The target is the HTH domain-containing protein from Halovenus.

Target sequence: MSEHGRETTYGLEDVTAVFEAREDYAEPLTATEVADELGCSRRTALNKLHDLESETDLTSKTVGARSRVWWIPVHV

Starting nanobody, numbered sequentially along the chain: QVQLVESGGGSVQAGGSLRLSCAASGSISSFKVLAWFRQAPGKGREGVAVILGRAYYADAVKGRFTISQDNAKNTLYLQMNSLKPEDTAMYYCAANPSLKDLVNYSNDDNVEYWGQGTQVTVSS

Computed backbone of the complex, before any changes:
Amino acid sequence: MSEHGRETTYGLEDVTAVFEAREDYAEPLTATEVADELGCSRRTALNKLHDLESETDLTSKTVGARSRVWWIPVHV
Amino acid sequence: QVQLVESGGGSVQAGGSLRLSCAASGSISSFKVLAWFRQAPGKGREGVAVILGRAYYADAVKGRFTISQDNAKNTLYLQMNSLKPEDTAMYYCAANPSLKDLVNYSNDDNVEYWGQGTQVTVSS
């Protein structure tokens, strides 16, 4: 029974939709790119990406000296 | 509920080709994941190919197998070229409506809908 609570718009399905827009679930994305697709601040996207990384197999790594990217690994 | 029915299996000699089809009773465009799995005698069911935005393949079949879908015909395909005896297995069509526990299709733990299977036998 739903109340006036916020709809949780940044769960796994919202993240997969961001990657789907890039036509590859495993395409690495930065927090800025995710923020642009979600329509939120970079800080909000970063917090969600960290939360999902701790709760799911969403994965990240540092690339070059300055960037962190996230992706949804697909194992077959 | 959704029903998946495979066809196109058979016996071929090594080096041959087969094309598997999977007809769905519901719209396949509504599934986030479409896949083929296989089960060789005495083994667990293992992933072969998955469409999830794009196609992904098990290492053992890369470059030889191609997964595709035709949404107008509501059908998932697996084109299998350069077949080897180790490809001998029962092949299953699989579908999930959503990504629940991330996209690990190396085994059958995360699959909601299965077909009944079609046998592929590759002889040397």

All structures and binding effects described here were predicted, not measured.

## Round 1: R54I+D101L+S106T

The first change was R54I+D101L+S106T, and the binder's predicted hold on the target became much tighter. In CDR3, D101 had made no lasting contact, whereas L101 nestled against target L12, T56 and I72 and formed a backbone hydrogen bond with target D57. Leucine plausibly suited this largely nonpolar patch better than a charged aspartate.

T106 kept the serine's contact with target V76 and added packing and a backbone bond with H75. In CDR2, I54 still lay against target D24 but gave up the arginine's salt bridge. No replacement could be credited alone, and all three were carried forward as the current lead.

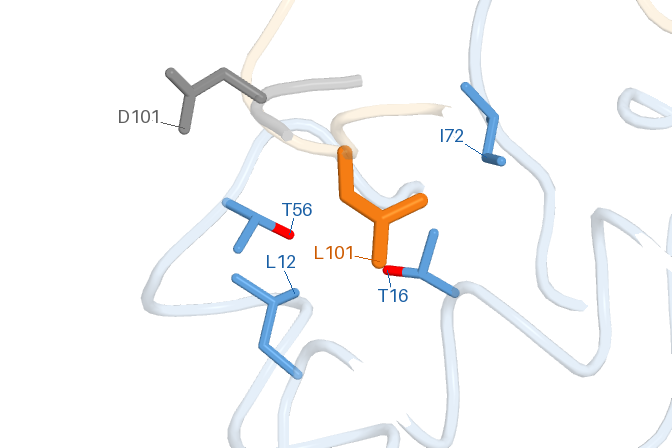
D101L with target L12, T16, T56 and I72, the old binder laid onto the new pose, showing the old side chain in gray, the new one in orange and target residues in blue. These views use one predicted model apiece and draw its polar contacts as dashes; the text goes by what most predictions agree on, which may be fewer bonds.

## Round 2: T106L

Relative to the current lead, T106L was predicted to bind far worse. The leucine kept the backbone bond to target H75 but lost the threonine's packing against H75 and V76. The pose shifted, and binder K32 and L52 lost contacts around target Y25. The compact threonine probably fitted this edge better, and it stayed.

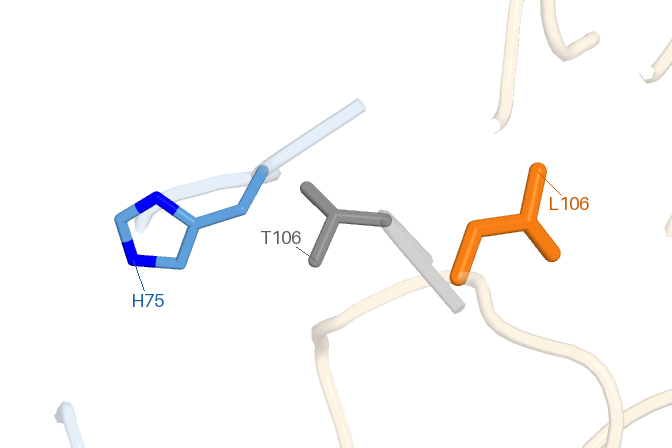
T106L beside target H75, with the old binder laid onto the new pose.

## Round 3: L52V+Y57H+N104S

This round examined L52V+Y57H+N104S, which diminished predicted binding. In CDR2, V52 preserved the leucine's backbone bond and packing with target Y25 but no longer reached V74. Binder positions 57 and 104 only grazed the target before and after. The shorter side chain at 52 was therefore a plausible cause, though it was not isolated. The set was dropped.

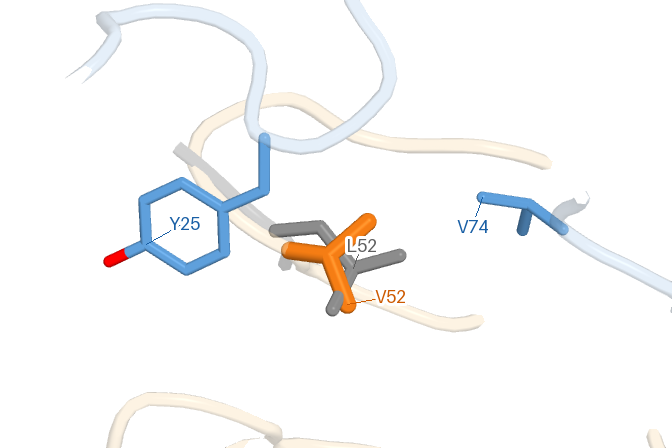
L52V with target Y25 and V74.

## Round 4: Y56F+Y105H+T106Y

Y56F+Y105H+T106Y left the nanobody a much weaker predicted binder, with no reliably modelled pose. In the current lead, Y56 of CDR2 hydrogen-bonded to target D24 and rested against A26 and V74, while binder Y105 and T106 made backbone bonds to target H75. Phenylalanine lacks the hydroxyl for the D24 bond, and tyrosine is bulky for position 106. Either could have mattered, and none of the replacements was kept.

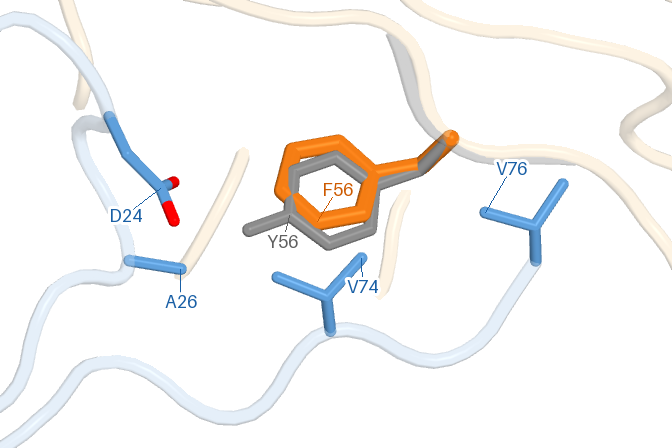
Y56F with target D24, A26, V74 and V76, the variant laid onto the earlier design's pose.

## Round 5: L52Y+L99V

With L52Y+L99V, the modelled hold on the target was much looser. L99 in CDR3 had lain among target T16, E20, Y25 and I72, with a backbone hydrogen bond to E20. The shorter valine merely brushed T16 and E20. Binder Y52 gained contacts with target E20 and I72, including a hydrogen bond to E20, but lost V74 and the backbone bond to Y25. The tyrosine apparently could not make up for what the leucines had supplied, and the pair was discarded.

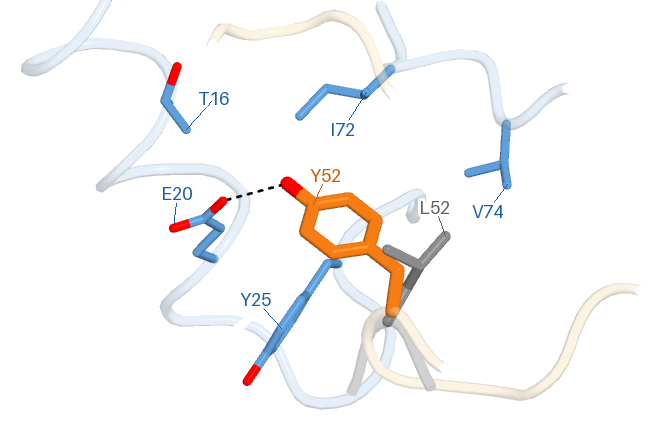
L52Y with target T16, E20, Y25, I72 and V74.

## Round 6: E112D

E112D was predicted to bind about as well as the current lead. Neither glutamate nor aspartate at this CDR3 position engaged the target consistently, so shortening the side chain while keeping its charge probably mattered little. E112 was retained.

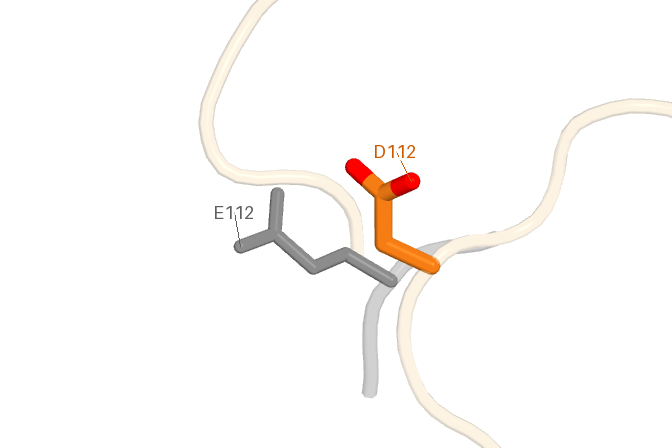
E112D, with no target residue close enough to be drawn.

## Round 7: I54N

Next came I54N, which greatly diminished predicted binding. The asparagine stayed against target D24 and even added a hydrogen bond to it, but the backbone bond between binder L101 and target D57 disappeared. The local contacts did not explain so large a loss. One possibility is that a bond to an exposed aspartate gains little over bonds to water, while isoleucine offered better nonpolar packing. I54 stayed.

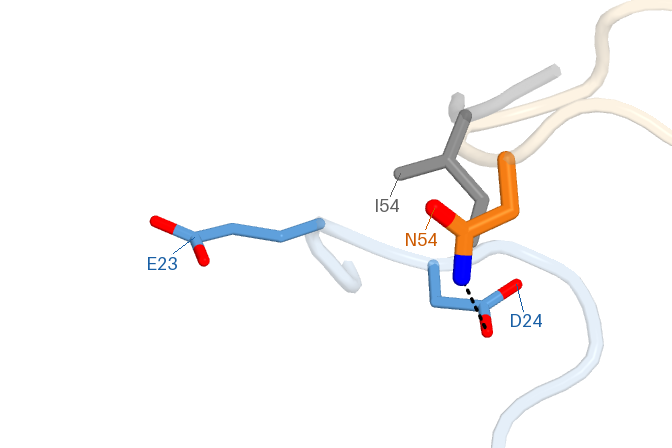
I54N with target E23 and D24.

## Round 8: L52Y

L52Y on its own made the nanobody a weaker predicted binder. This time the tyrosine kept the backbone bond to target Y25 and the packing with Y25 and V74, and it also reached A26. Since no contact was lost, the cause was unclear, although the rigid ring may have fitted less comfortably than leucine. The loss was smaller than in round 5, suggesting that L99V had added harm there. L52 was kept.

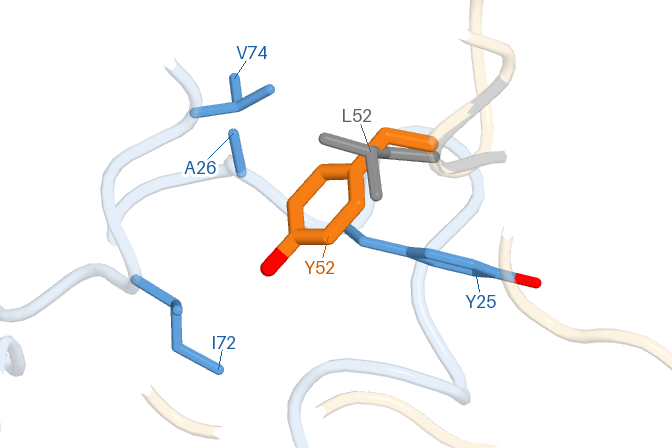
L52Y with target Y25, A26, I72 and V74.

## Round 9: I54R+L102S

The change I54R+L102S loosened the predicted hold sharply, and no dependable pose emerged. It removed the isoleucine lying against target D24 and the CDR3 leucine lying against target T56. The starting design had docked with R54, so arginine was not incompatible with the site in itself. Losing nonpolar packing in both loops may have been too much, and neither replacement was adopted.

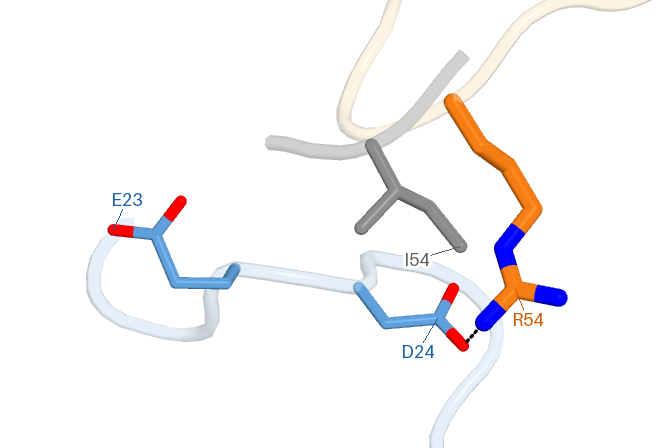
I54R with target E23 and D24.

## Round 10: Y56G+N104L

Compared with the current lead, Y56G+N104L was expected to bind far worse, and its placement on the target was uncertain. Glycine removed the whole side chain that had bonded to target D24 and covered A26 and V74. Binder N104 had only skimmed target D57 and H75, so the missing tyrosine was the likelier cause. The lead was unchanged.

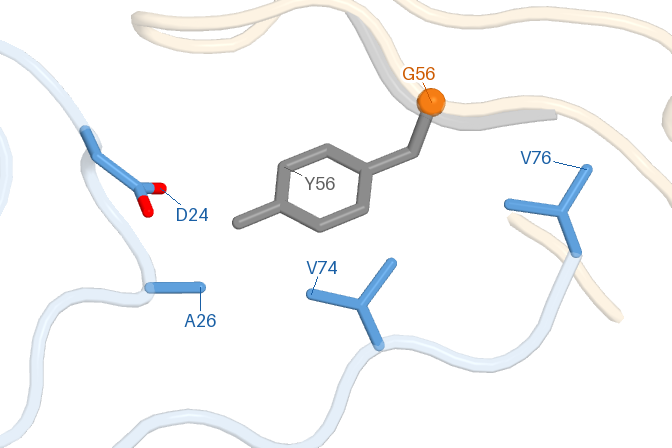
Y56G with target D24, A26, V74 and V76, the variant laid onto the earlier design's pose.

## Round 11: L99S+N104H+T106H

L99S+N104H+T106H was examined next, and computed binding was greatly diminished. S99 hydrogen-bonded to target E20 and Y25 but lost the leucine's packing with T16, E20 and I72. H104 gained a hydrogen bond to target D57 and contact with H75, while H106 kept its backbone bond to H75 but no longer packed against it. Binder K32 and L52 again lost contacts around target Y25. The new polar bonds seemingly did not repay the lost packing, and the set was dropped.

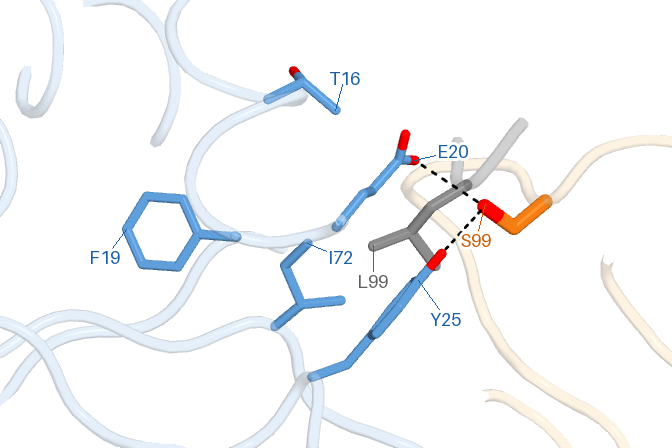
L99S with target T16, F19, E20, Y25 and I72.

## Round 12: Y105I

Y105I left the nanobody a stronger predicted binder. Y105 in CDR3 had made a backbone bond to target H75, whereas I105 had no persistent contact with the target. Elsewhere, binder L101 gained packing against target T16. The gain may have been indirect, with isoleucine letting the loop settle differently, but the contacts did not establish this. The variant became the current lead.

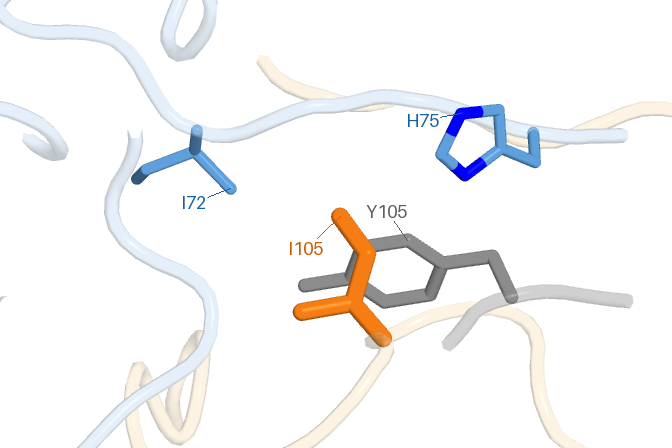
Y105I with target I72 and H75.

## Round 13: I54L+L101Q

After I54L+L101Q, the predicted hold on the target was looser. L54 lay against target E23 and D24 just as the isoleucine had. Q101, however, only grazed target L12 and T56, where leucine had fitted snugly among L12, T16, T56 and I72. A polar amide in this mostly hydrophobic patch was the more plausible cause, consistent with round 1. Both replacements were set aside.

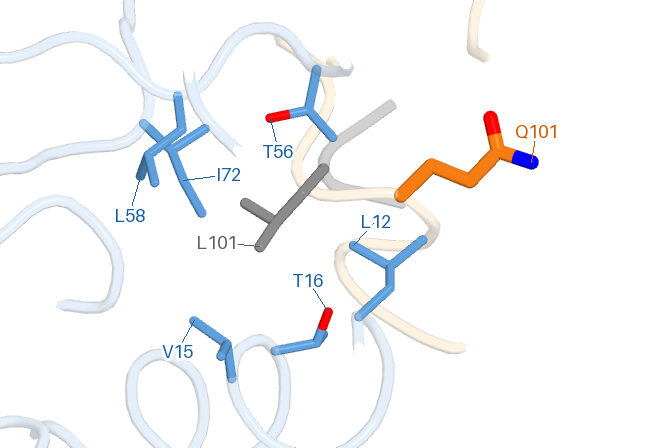
L101Q with target L12, V15, T16, T56, L58 and I72.

## Round 14: L52I+Y56M

Against the current lead, L52I+Y56M was predicted to bind far worse, and the model could not settle on a pose. Both original CDR2 residues had touched target V74, with L52 also holding Y25 and Y56 bonding to D24. Methionine offers neither the ring nor the hydroxyl of tyrosine, and isoleucine branches closer to the backbone than leucine. Their effects could not be separated, and neither was kept.

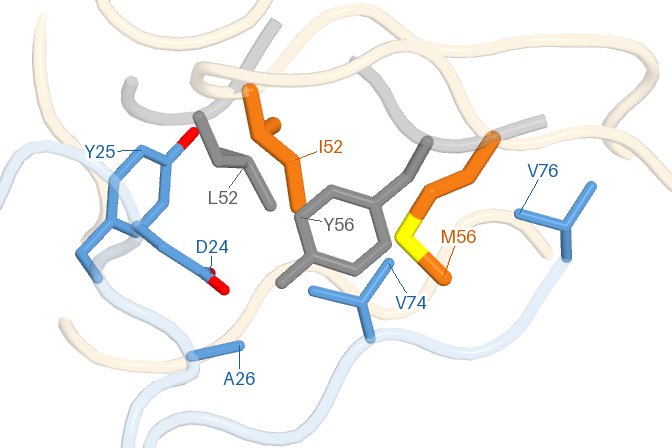
L52I+Y56M with target D24, Y25, A26, V74 and V76.

## Round 15: L52I+G53N

This round tested L52I+G53N, and predicted binding fell steeply. I52 still touched target Y25 and V74 but lost the backbone bond to Y25. N53 lay against target E23 and bonded to the backbone of R22, where glycine had made only glancing contact with E23 and Y25. Binder K32 lost its packing with target E20 and Y25, and binder L99 its bond to E20. Altering the CDR2 turn may have unseated its neighbors, and the lead stood.

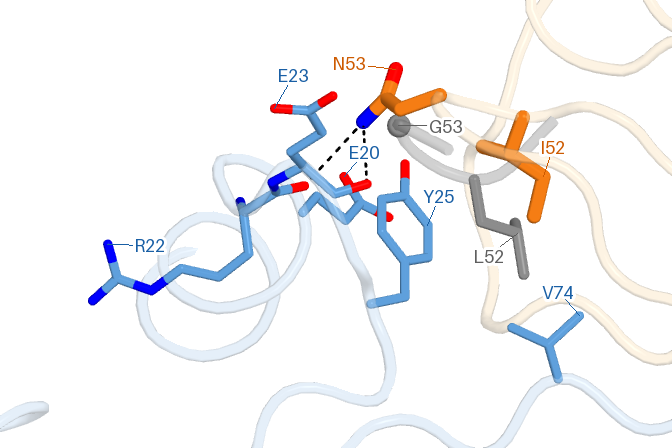
L52I+G53N with target E20, R22, E23, Y25 and V74.

## Round 16: S98R+V103F

S98R+V103F, both in CDR3, made the nanobody a stronger predicted binder. S98 had only skimmed target T16 and E20. R98 lay along E20, formed a salt bridge with it and hydrogen-bonded to the backbone of E13, a natural fit for a long, positive side chain on this acidic helix. F103 just brushed target D57, where valine had made no regular contact. Arginine was the likelier contributor, though it was not tested alone. Both entered the current lead.

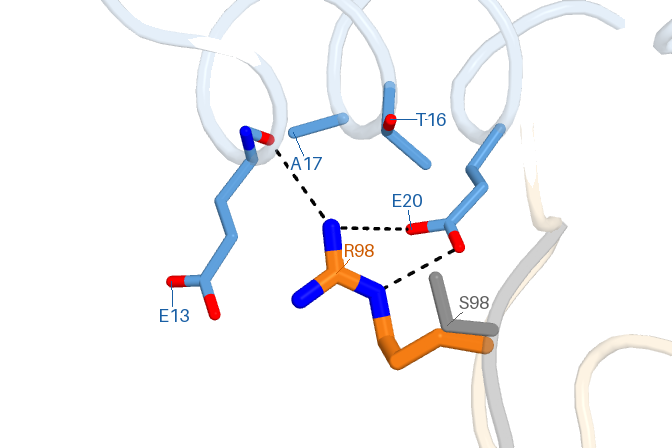
S98R with target E13, T16, A17 and E20.

## Round 17: R98S+L102P

The change R98S+L102P made the predicted hold much looser. Returning to serine removed the salt bridge to target E20 and the bond to E13. P102 touched target D57 instead of T56, while binder L101 lost its backbone bond to D57 and binder L99 its packing with target Y25. Earlier leads had tolerated S98, so proline probably added to the loss by constraining the loop. The pair was not kept.

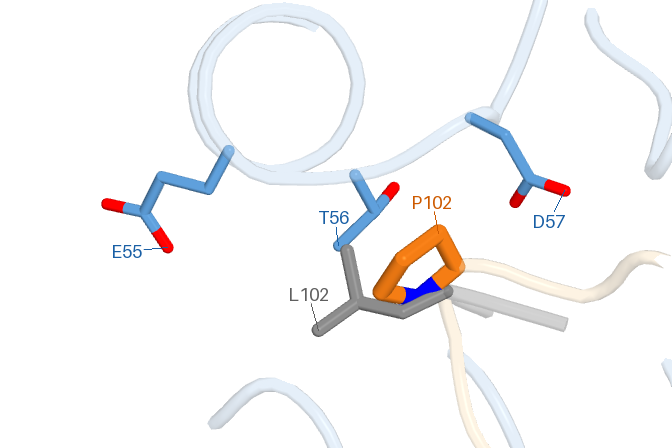
L102P with target E55, T56 and D57.

## What the predictions favor

The best design came from round 16 and carried R54I+S98R+D101L+V103F+Y105I+S106T. It was predicted to bind far better than the starting nanobody, with moderate confidence in the modelled interface.

Final sequence: QVQLVESGGGSVQAGGSLRLSCAASGSISSFKVLAWFRQAPGKGREGVAVILGIAYYADAVKGRFTISQDNAKNTLYLQMNSLKPEDTAMYYCAANPRLKLLFNITNDDNVEYWGQGTQVTVSS

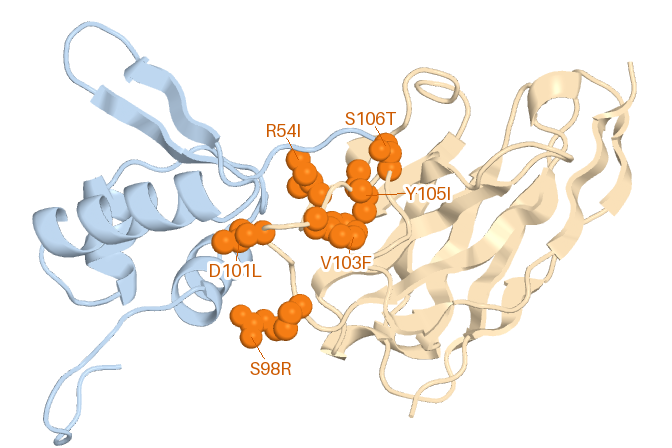
The whole final complex, with the target in pale blue, the binder in pale orange and the side chains that differ from the start as orange spheres.

In CDR3, the predictions favored leucines on the target's nonpolar surface: L99 against Y25 and I72, L101 against L12, T56 and I72, and L102 against T56. Arginine at binder position 98 complemented target E20, and a compact threonine at 106 suited target H75 and V76. Isoleucine was preferred to tyrosine at 105, apparently indirectly.

In CDR2, they favored leucine at 52, spanning target Y25 and V74 with a backbone bond to Y25, followed by glycine at 53 and isoleucine at 54 against target D24. Tyrosine at 56 supplied a hydroxyl for target D24 and a ring for A26 and V74. Every variant that replaced it lost a reliable pose, although each carried other replacements too. K32 in CDR1 was never varied and rested against target E20 and Y25.

The predictions argued against shorter or polar side chains in place of the interface leucines, extra bulk at 52 or 106, and proline at 102, with the caution that many of these were tested only in combination. Above all, they did not favor trading well-fitted nonpolar packing for additional hydrogen bonds.